Mutating a nanobody against a Brevundimonas CopC domain protein

The target is a CopC domain-containing protein from Brevundimonas, possibly a single domain of it: MSAQEHAAMPAAPASGIVTVPADNAMLSAAPQTFSATFPHAMTLKSLTVTGPATDTVNVEIAASTAPQMTVTTPLPTLAPGSYSAAWTATGSDGHEMNGTVRFMVH

The starting nanobody is: EVQLVESGGGLVRAGGSLRLSCAASLRTPSLIISFMGWFRQDPGKEREFVAAINWSDGGTSYPDSVKGRFTISKDNARNAVYLQMNNLKPEDTAVYYCAVLAGYKDVNNNPNYWGQGTQVTVSS

Predicted structure:
Amino acid sequence: MSAQEHAAMPAAPASGIVTVPADNAMLSAAPQTFSATFPHAMTLKSLTVTGPATDTVNVEIAASTAPQMTVTTPLPTLAPGSYSAAWTATGSDGHEMNGTVRFMVH
Amino acid sequence: EVQLVESGGGLVRAGGSLRLSCAASLRTPSLIISFMGWFRQDPGKEREFVAAINWSDGGTSYPDSVKGRFTISKDNARNAVYLQMNNLKPEDTAVYYCAVLAGYKDVNNNPNYWGQGTQVTVSS
């Protein structure tokens, strides 16, 4: 019951990568974490958040984590406003992926 | 990359209404707006979120302080947003800033752009 989201799950994006926040999400509270779920185990290399109060913030990524299907990292406190989050990730075979997620915090 | 032109501010009595406008001029047609909205700031205070609209699906967002009194809308053809402010109160007095998140498709740098602001003053 407490796991019930207040909205239906969005369709999987064309890339097969699912993020929280979802791209184009309008959020009622600032997200405390960023997560990405990959089709293969990956390590998050960078996360750069650009928003209204700060032009760009490089989020500290925990060092030396093993590749995982879902990676999660804490976010700094985000004031209400529009944000873009640019991420990069690499697999154990050296395969690299990247993406951008845009969301609104109100 | 984006220029914002705001208008519609002014002096109004409590209980009155104002309509703010903001038009975005995009440097190239390939720039894509993601969100557009309004913030306000009193002298000596932190900037406060007022309203935003999701450019793709038209979804809107408001804080509790203005919900039910303020309405944001958009005009896709003009790349413009409007803020209808009803039942204005002295605490709504502020400089109102238009803001837009825009960038190129598949480019990581999607910055926010800001207008110069328009003064709204609500007298008792």

The site is a face of the target's strands, including Thr50, Gly81 to Ser84, Ala86, Thr100 and Arg102 to Met104. Loop residues border it, among them Asn24 to Met26, Gly51, Pro52 and His106. Numbering is sequential along each chain and follows no antibody scheme. All structures and binding changes here come from prediction, with nothing measured in the lab. The starting nanobody cannot be placed on the target with any confidence. Each mutant is compared with the parent sequence, meaning the best design up to that point.

The first mutant has arginine in place of Ser61 in CDR2, and its predicted affinity is much higher. A defined complex appears, with Arg61 lying against the target's Met26 and His106. Arginine's long side chain can probably reach and cover a surface that serine is too short to touch, although the start offers no reliable pose for comparison. This mutant becomes the parent sequence.

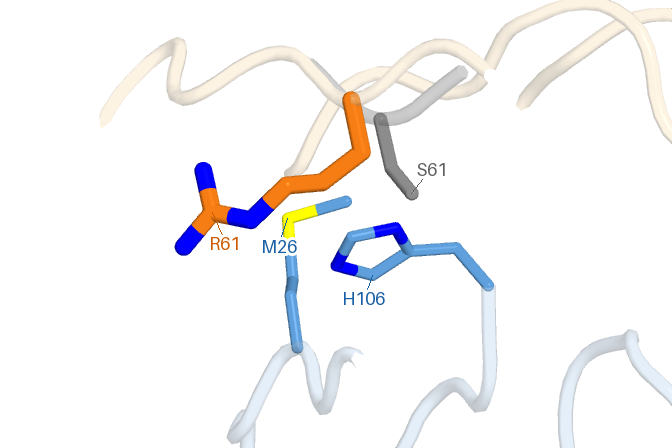
Arginine in place of Ser61 beside the target's Met26 and His106, with the old side chain gray, the new one orange and target residues blue. Here and below, any dashes link polar atoms that lie close in one sampled model; the discussion ignores those that don't recur across predictions.

Threonine in place of Ser34 in CDR1, together with serine in place of Asn54 in CDR2, gives much lower predicted affinity. In the parent sequence, Ser34 rests on the target's Arg102, while Asn54 hydrogen bonds to the backbone of the target's Asn24 and touches its Met26. The mutant has no dependable pose. A shorter side chain at 54 may miss that backbone, or threonine's extra methyl may crowd position 34, and the pair cannot tell us which.

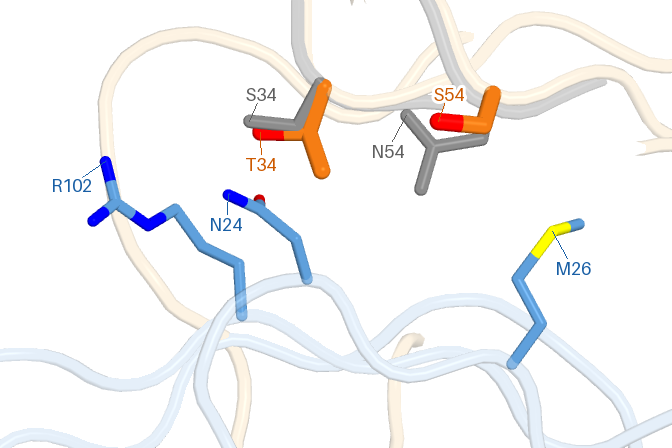
Threonine at 34 and serine at 54, laid onto the parent's pose near the target's Asn24, Met26 and Arg102.

With glutamate in place of Ser34 and methionine in place of Ala52 in CDR2, predicted affinity again falls a long way. Glutamate might be expected to pair with the target's Arg102, but no convincing complex forms. Ala52 already touches the target's Met104, so there may be little room for methionine, though either mutation could be responsible.

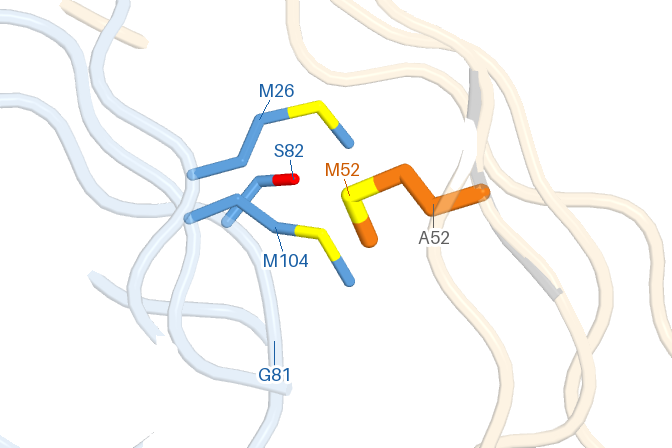
Methionine in place of Ala52, overlaid on the parent's pose with the target's Met26, Gly81, Ser82 and Met104.

The next mutant carries glutamine in place of Phe35 in CDR1 and phenylalanine in place of Gly59 in CDR2. Its predicted affinity is far lower, and its placement is uncertain. Gly59 only grazes the target's Met26, whereas Phe35 nestles among the target's Asn24, Met26, Arg102, Phe103 and Met104. Replacing that ring with a flexible polar amide is the likelier cause, although the added bulk at 59 may contribute.

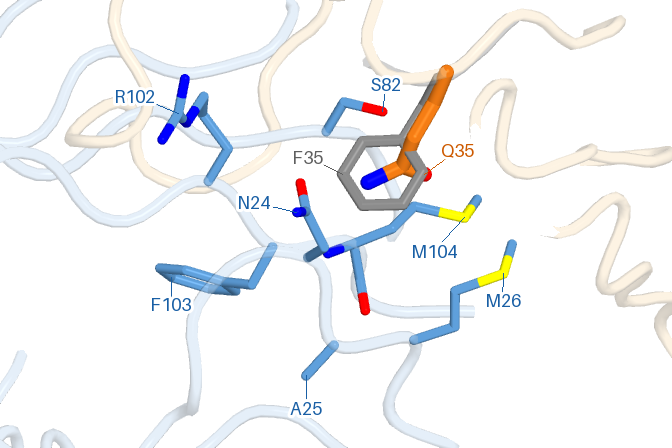
Glutamine in place of Phe35, set on the parent's pose among target residues including Asn24, Met26, Arg102, Phe103 and Met104.

Tyrosine in place of Phe35, on its own, lowers predicted affinity sharply. The ring is kept and only a hydroxyl is added, yet the model can no longer settle on a complex. I read this as a snug, largely nonpolar pocket around the target's Met26, Phe103 and Met104, which lacks either the space or a hydrogen bonding partner for that oxygen.

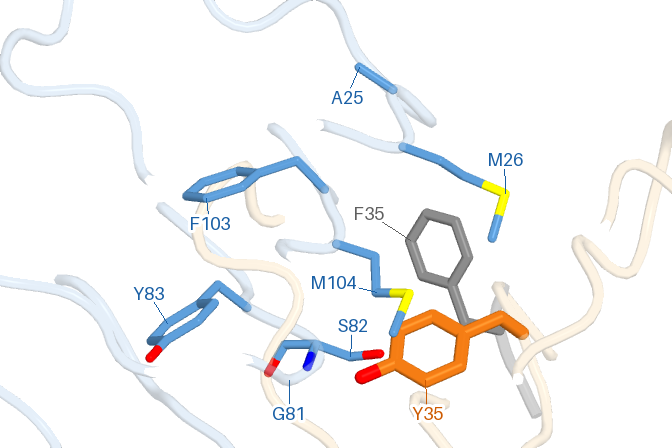
Tyrosine in place of Phe35, superposed on the parent's pose near target residues including Met26, Ser82, Phe103 and Met104.

In CDR3, methionine in place of Asn108 makes predicted affinity much lower. Asn108 touches the target's Ala86, hydrogen bonds through its backbone to the target's Ser84 and Thr100, and bonds to Thr100 again through its side chain. Methionine keeps the Ser84 and Ala86 contacts and reaches the target's Asn98, but both bonds to Thr100 go. The nanobody's Trp114 also loses its hydrogen bond to the backbone of the target's Pro52. The cost may therefore come from a wider shift in how CDR3 and the adjoining framework sit.

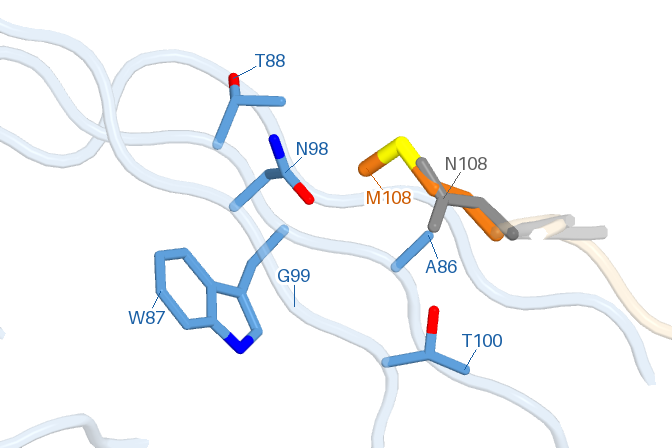
Methionine in place of Asn108, with target residues including Ala86, Thr88, Asn98 and Thr100.

Isoleucine in place of Pro111, also in CDR3, brings a large drop in predicted affinity and leaves no reliable pose. Proline only brushes the target's Thr50, so lost contact hardly explains it. A bulky, branched side chain may fit poorly here or change the path of the loop.

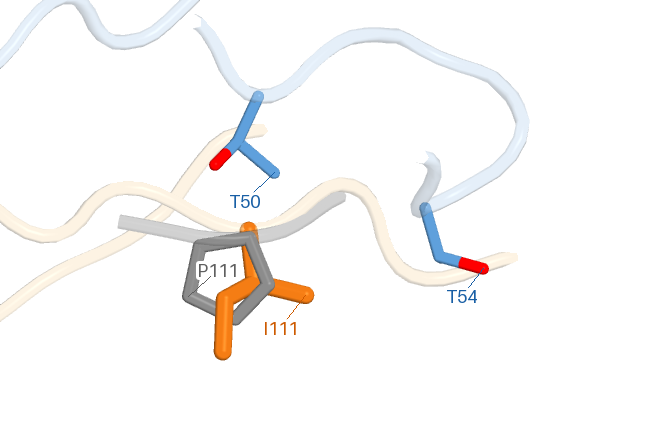
Isoleucine in place of Pro111, laid onto the parent's pose beside the target's Thr50 and Thr54.

Predicted affinity for the CDR3 mutant with leucine in place of Val107 and threonine in place of Asn112 is far lower. Val107 makes only glancing contact with the target's Thr100. Asn112 does more, hydrogen bonding to the backbone of the target's Gly51 and Ser82 and lying against its Pro52 and Ser82. The mutant docks without confidence, plausibly because threonine cannot bridge two backbone sites as an amide can, but leucine's share is unknown.

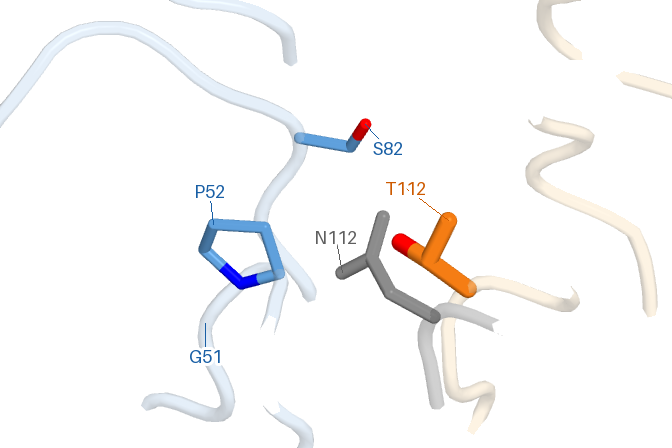
Threonine in place of Asn112, with the target's Gly51, Pro52 and Ser82.

Methionine in place of Asn108 returns alongside threonine in place of Asn110, and predicted affinity is much lower than for the parent sequence. Asn110 normally lies on the target's Ser84 and Arg102, with a backbone hydrogen bond to Ser84. No well-defined complex remains. Since the methionine is costly by itself, this says little about threonine.

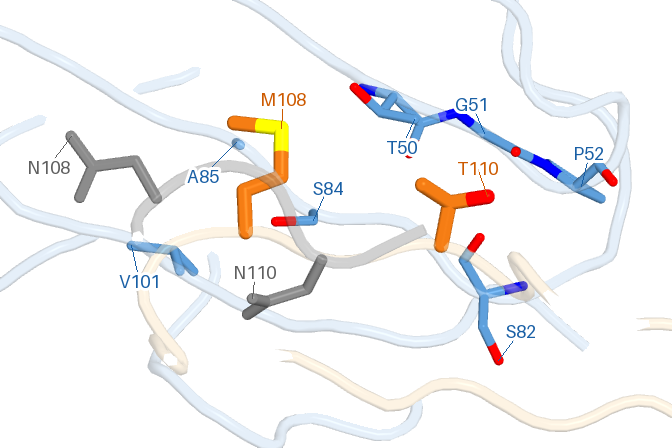
Methionine at 108 and threonine at 110, overlaid on the parent's pose with target residues including Thr50, Ser82 and Ser84.

Combining glycine in place of Ser34 with tyrosine in place of Ile53 in CDR2 gives far lower predicted affinity and an unresolved pose. Glycine removes the side chain that meets the target's Arg102 and may loosen CDR1. Tyrosine puts a large ring where isoleucine scarcely reaches the target's Met26. Neither is tested alone, so the cause stays open.

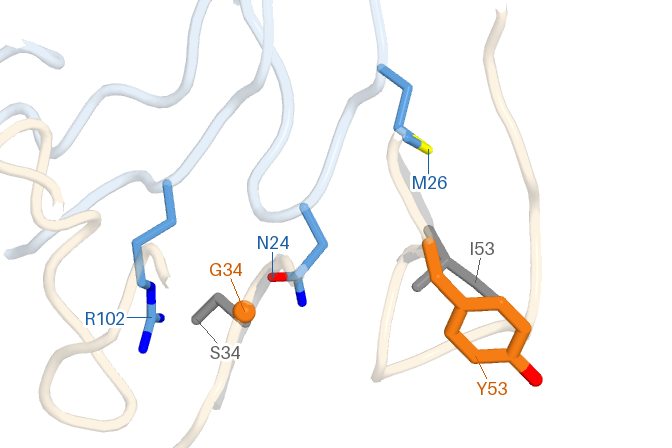
Glycine at 34 and tyrosine at 53, set on the parent's pose near the target's Asn24, Met26 and Arg102.

With glutamine in place of Gly59 and aspartate in place of Asn110, predicted affinity is higher. Gln59, like the glycine, only skims the target's Met26. Asp110 keeps the backbone hydrogen bond to the target's Ser84, though it no longer presses against that residue, and forms a salt bridge with the target's Arg102. The loop also adjusts: the nanobody's Asn109 gains hydrogen bonds to the backbone of the target's Thr48 and Ser84, while its Asn108 gives up the Ser84 bond and the side chain bond to Thr100. Adding a negative charge beside arginine with almost no change in shape is the natural explanation, though it is not isolated. Both mutations enter the parent sequence.

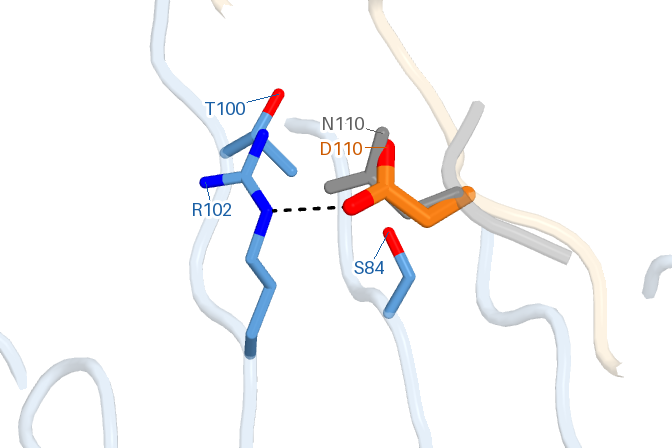
Aspartate in place of Asn110, with the target's Ser84, Thr100 and Arg102.

Lysine in place of Asn54, paired with methionine in place of Leu101 in CDR3, sends predicted affinity far lower. Asn54 has been bonding to the backbone of the target's Asn24, and Leu101 sitting against the target's Ser82, Tyr83 and Arg102. The mutant finds no trustworthy pose. Lysine may be too long for that bond, and flexible methionine may fill leucine's space less well.

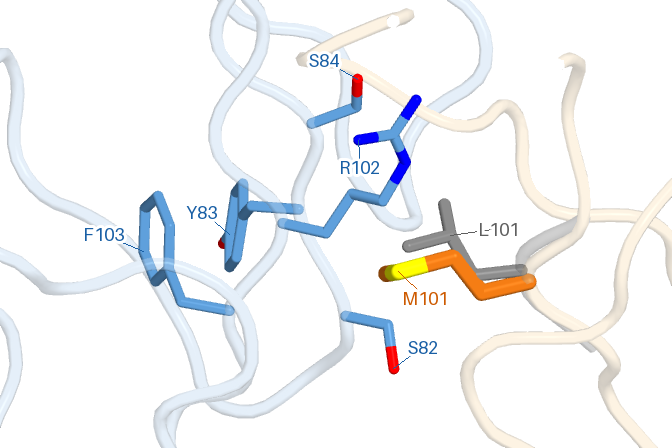
Methionine in place of Leu101, superposed on the parent's pose with target residues including Ser82, Tyr83 and Arg102.

Lysine in place of Asn108 and alanine in place of Pro111 together raise predicted affinity. Lys108 still touches the target's Ala86 but loses the backbone bond to Thr100, and Ala111 makes no consistent contact. The nanobody's Asp110 now leans on the target's Ser84 and hydrogen bonds to it through its side chain. Meanwhile, the nanobody's Leu101 leaves the target's Tyr83, and its Asn109 loses bonds to the target's Thr48 and Thr50. These contacts do not clearly explain the gain, though CDR3 may be settling better around Asp110. They do suggest that the Thr100 bonds are dispensable in this background, and that proline is not required at 111. The parent sequence takes both mutations.

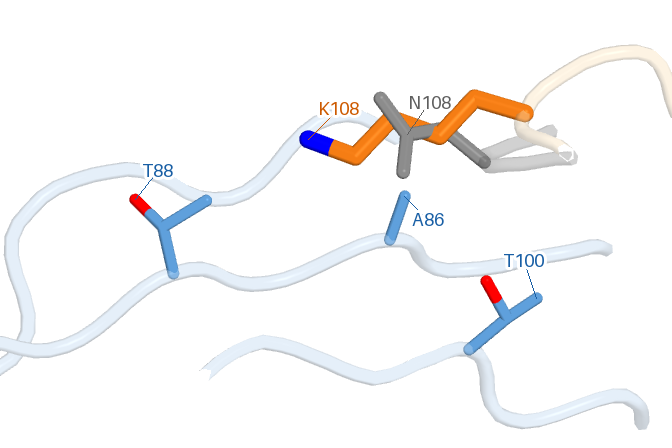
Lysine in place of Asn108, with the target's Ala86, Thr88 and Thr100.

For histidine in place of Phe35 with alanine in place of Asp110, predicted affinity is much lower, and the model cannot place the nanobody securely. Histidine brings a smaller, polar ring to the pocket by the target's Met26, Phe103 and Met104. Alanine can make neither the salt bridge to the target's Arg102 nor the side chain bond to its Ser84. Either loss could be enough.

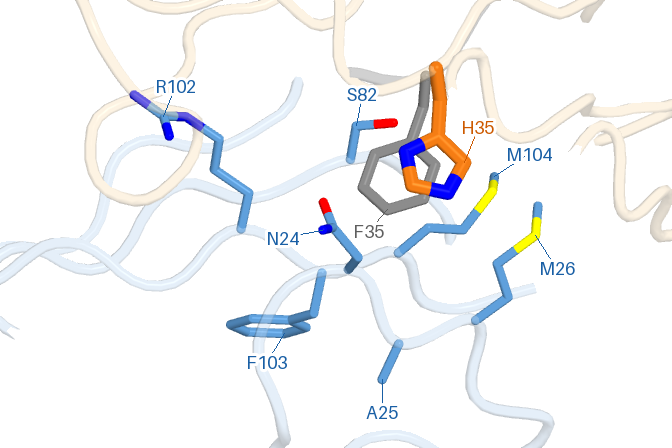
Histidine in place of Phe35, laid onto the parent's pose among target residues including Met26, Ser82, Arg102, Phe103 and Met104.

Isoleucine in place of Asn54 and tyrosine in place of Arg61 lower predicted affinity greatly. By now Arg61 hydrogen bonds to the target's His106 as well as lying against it and Met26. Tyrosine is probably too rigid to do the same, and isoleucine has no polar group for the target's Asn24 backbone. With no credible pose, the two effects cannot be separated.

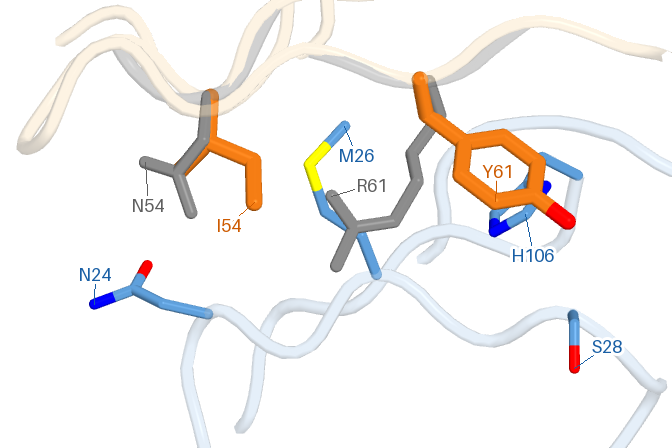
Tyrosine at 61 and isoleucine at 54, overlaid on the parent's pose with the target's Asn24, Met26, Ser28 and His106.

Alanine in place of Tyr104 in CDR3 leaves predicted affinity essentially unchanged. Both residues make only marginal contact with the target's Arg102, so the ring seems to add little to the interface. The parent sequence keeps its tyrosine.

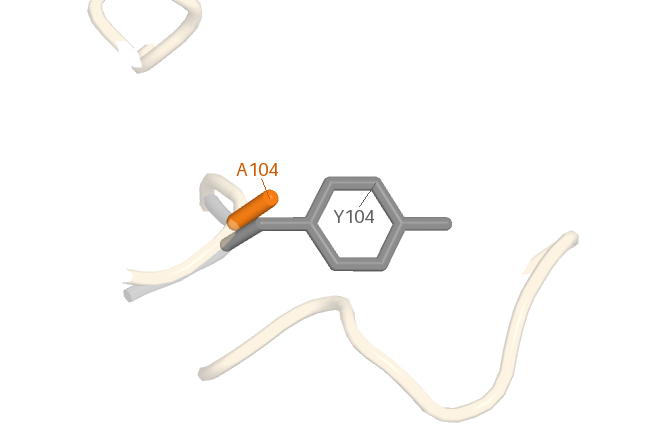
Alanine in place of Tyr104, with no target residue near enough to be drawn.

The best design overall carries Gln59, Arg61, Lys108, Asp110 and Ala111. Its predicted affinity is much higher than at the start, although the modelled interface is only moderately confident. Its sequence is: EVQLVESGGGLVRAGGSLRLSCAASLRTPSLIISFMGWFRQDPGKEREFVAAINWSDGQTRYPDSVKGRFTISKDNARNAVYLQMNNLKPEDTAVYYCAVLAGYKDVKNDANYWGQGTQVTVSS

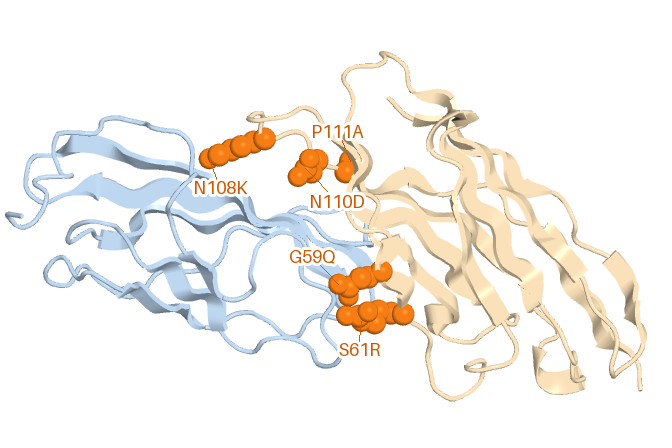
The whole final complex, with the target pale blue, the nanobody pale orange and the side chains that differ from the start as orange spheres.

For this target, the predictions favor phenylalanine at nanobody position 35, in the pocket around the target's Met26, Phe103 and Met104, and arginine at 61, reaching its Met26 and His106. Single mutations support both. They also favor aspartate at 110, facing the target's Arg102 and Ser84, and asparagines at 54 and 112 to bond with exposed target backbone, though that evidence comes from paired mutations. Small residues at 34 and 52 and leucine at 101 fill out the modelled interface. The nanobody's framework helps too, with Phe39 on the target's Gly81, Phe49 on its Met104 and His106, and Trp114 on its Pro52.

The predictions argue against polar groups at 35, even one hydroxyl, and against methionine at 108 or isoleucine at 111, where lysine and alanine do well together. Slight contact does not make a position free to change: the nanobody's Tyr104 can lose its ring at no apparent cost, but 111 appears to need a compact side chain.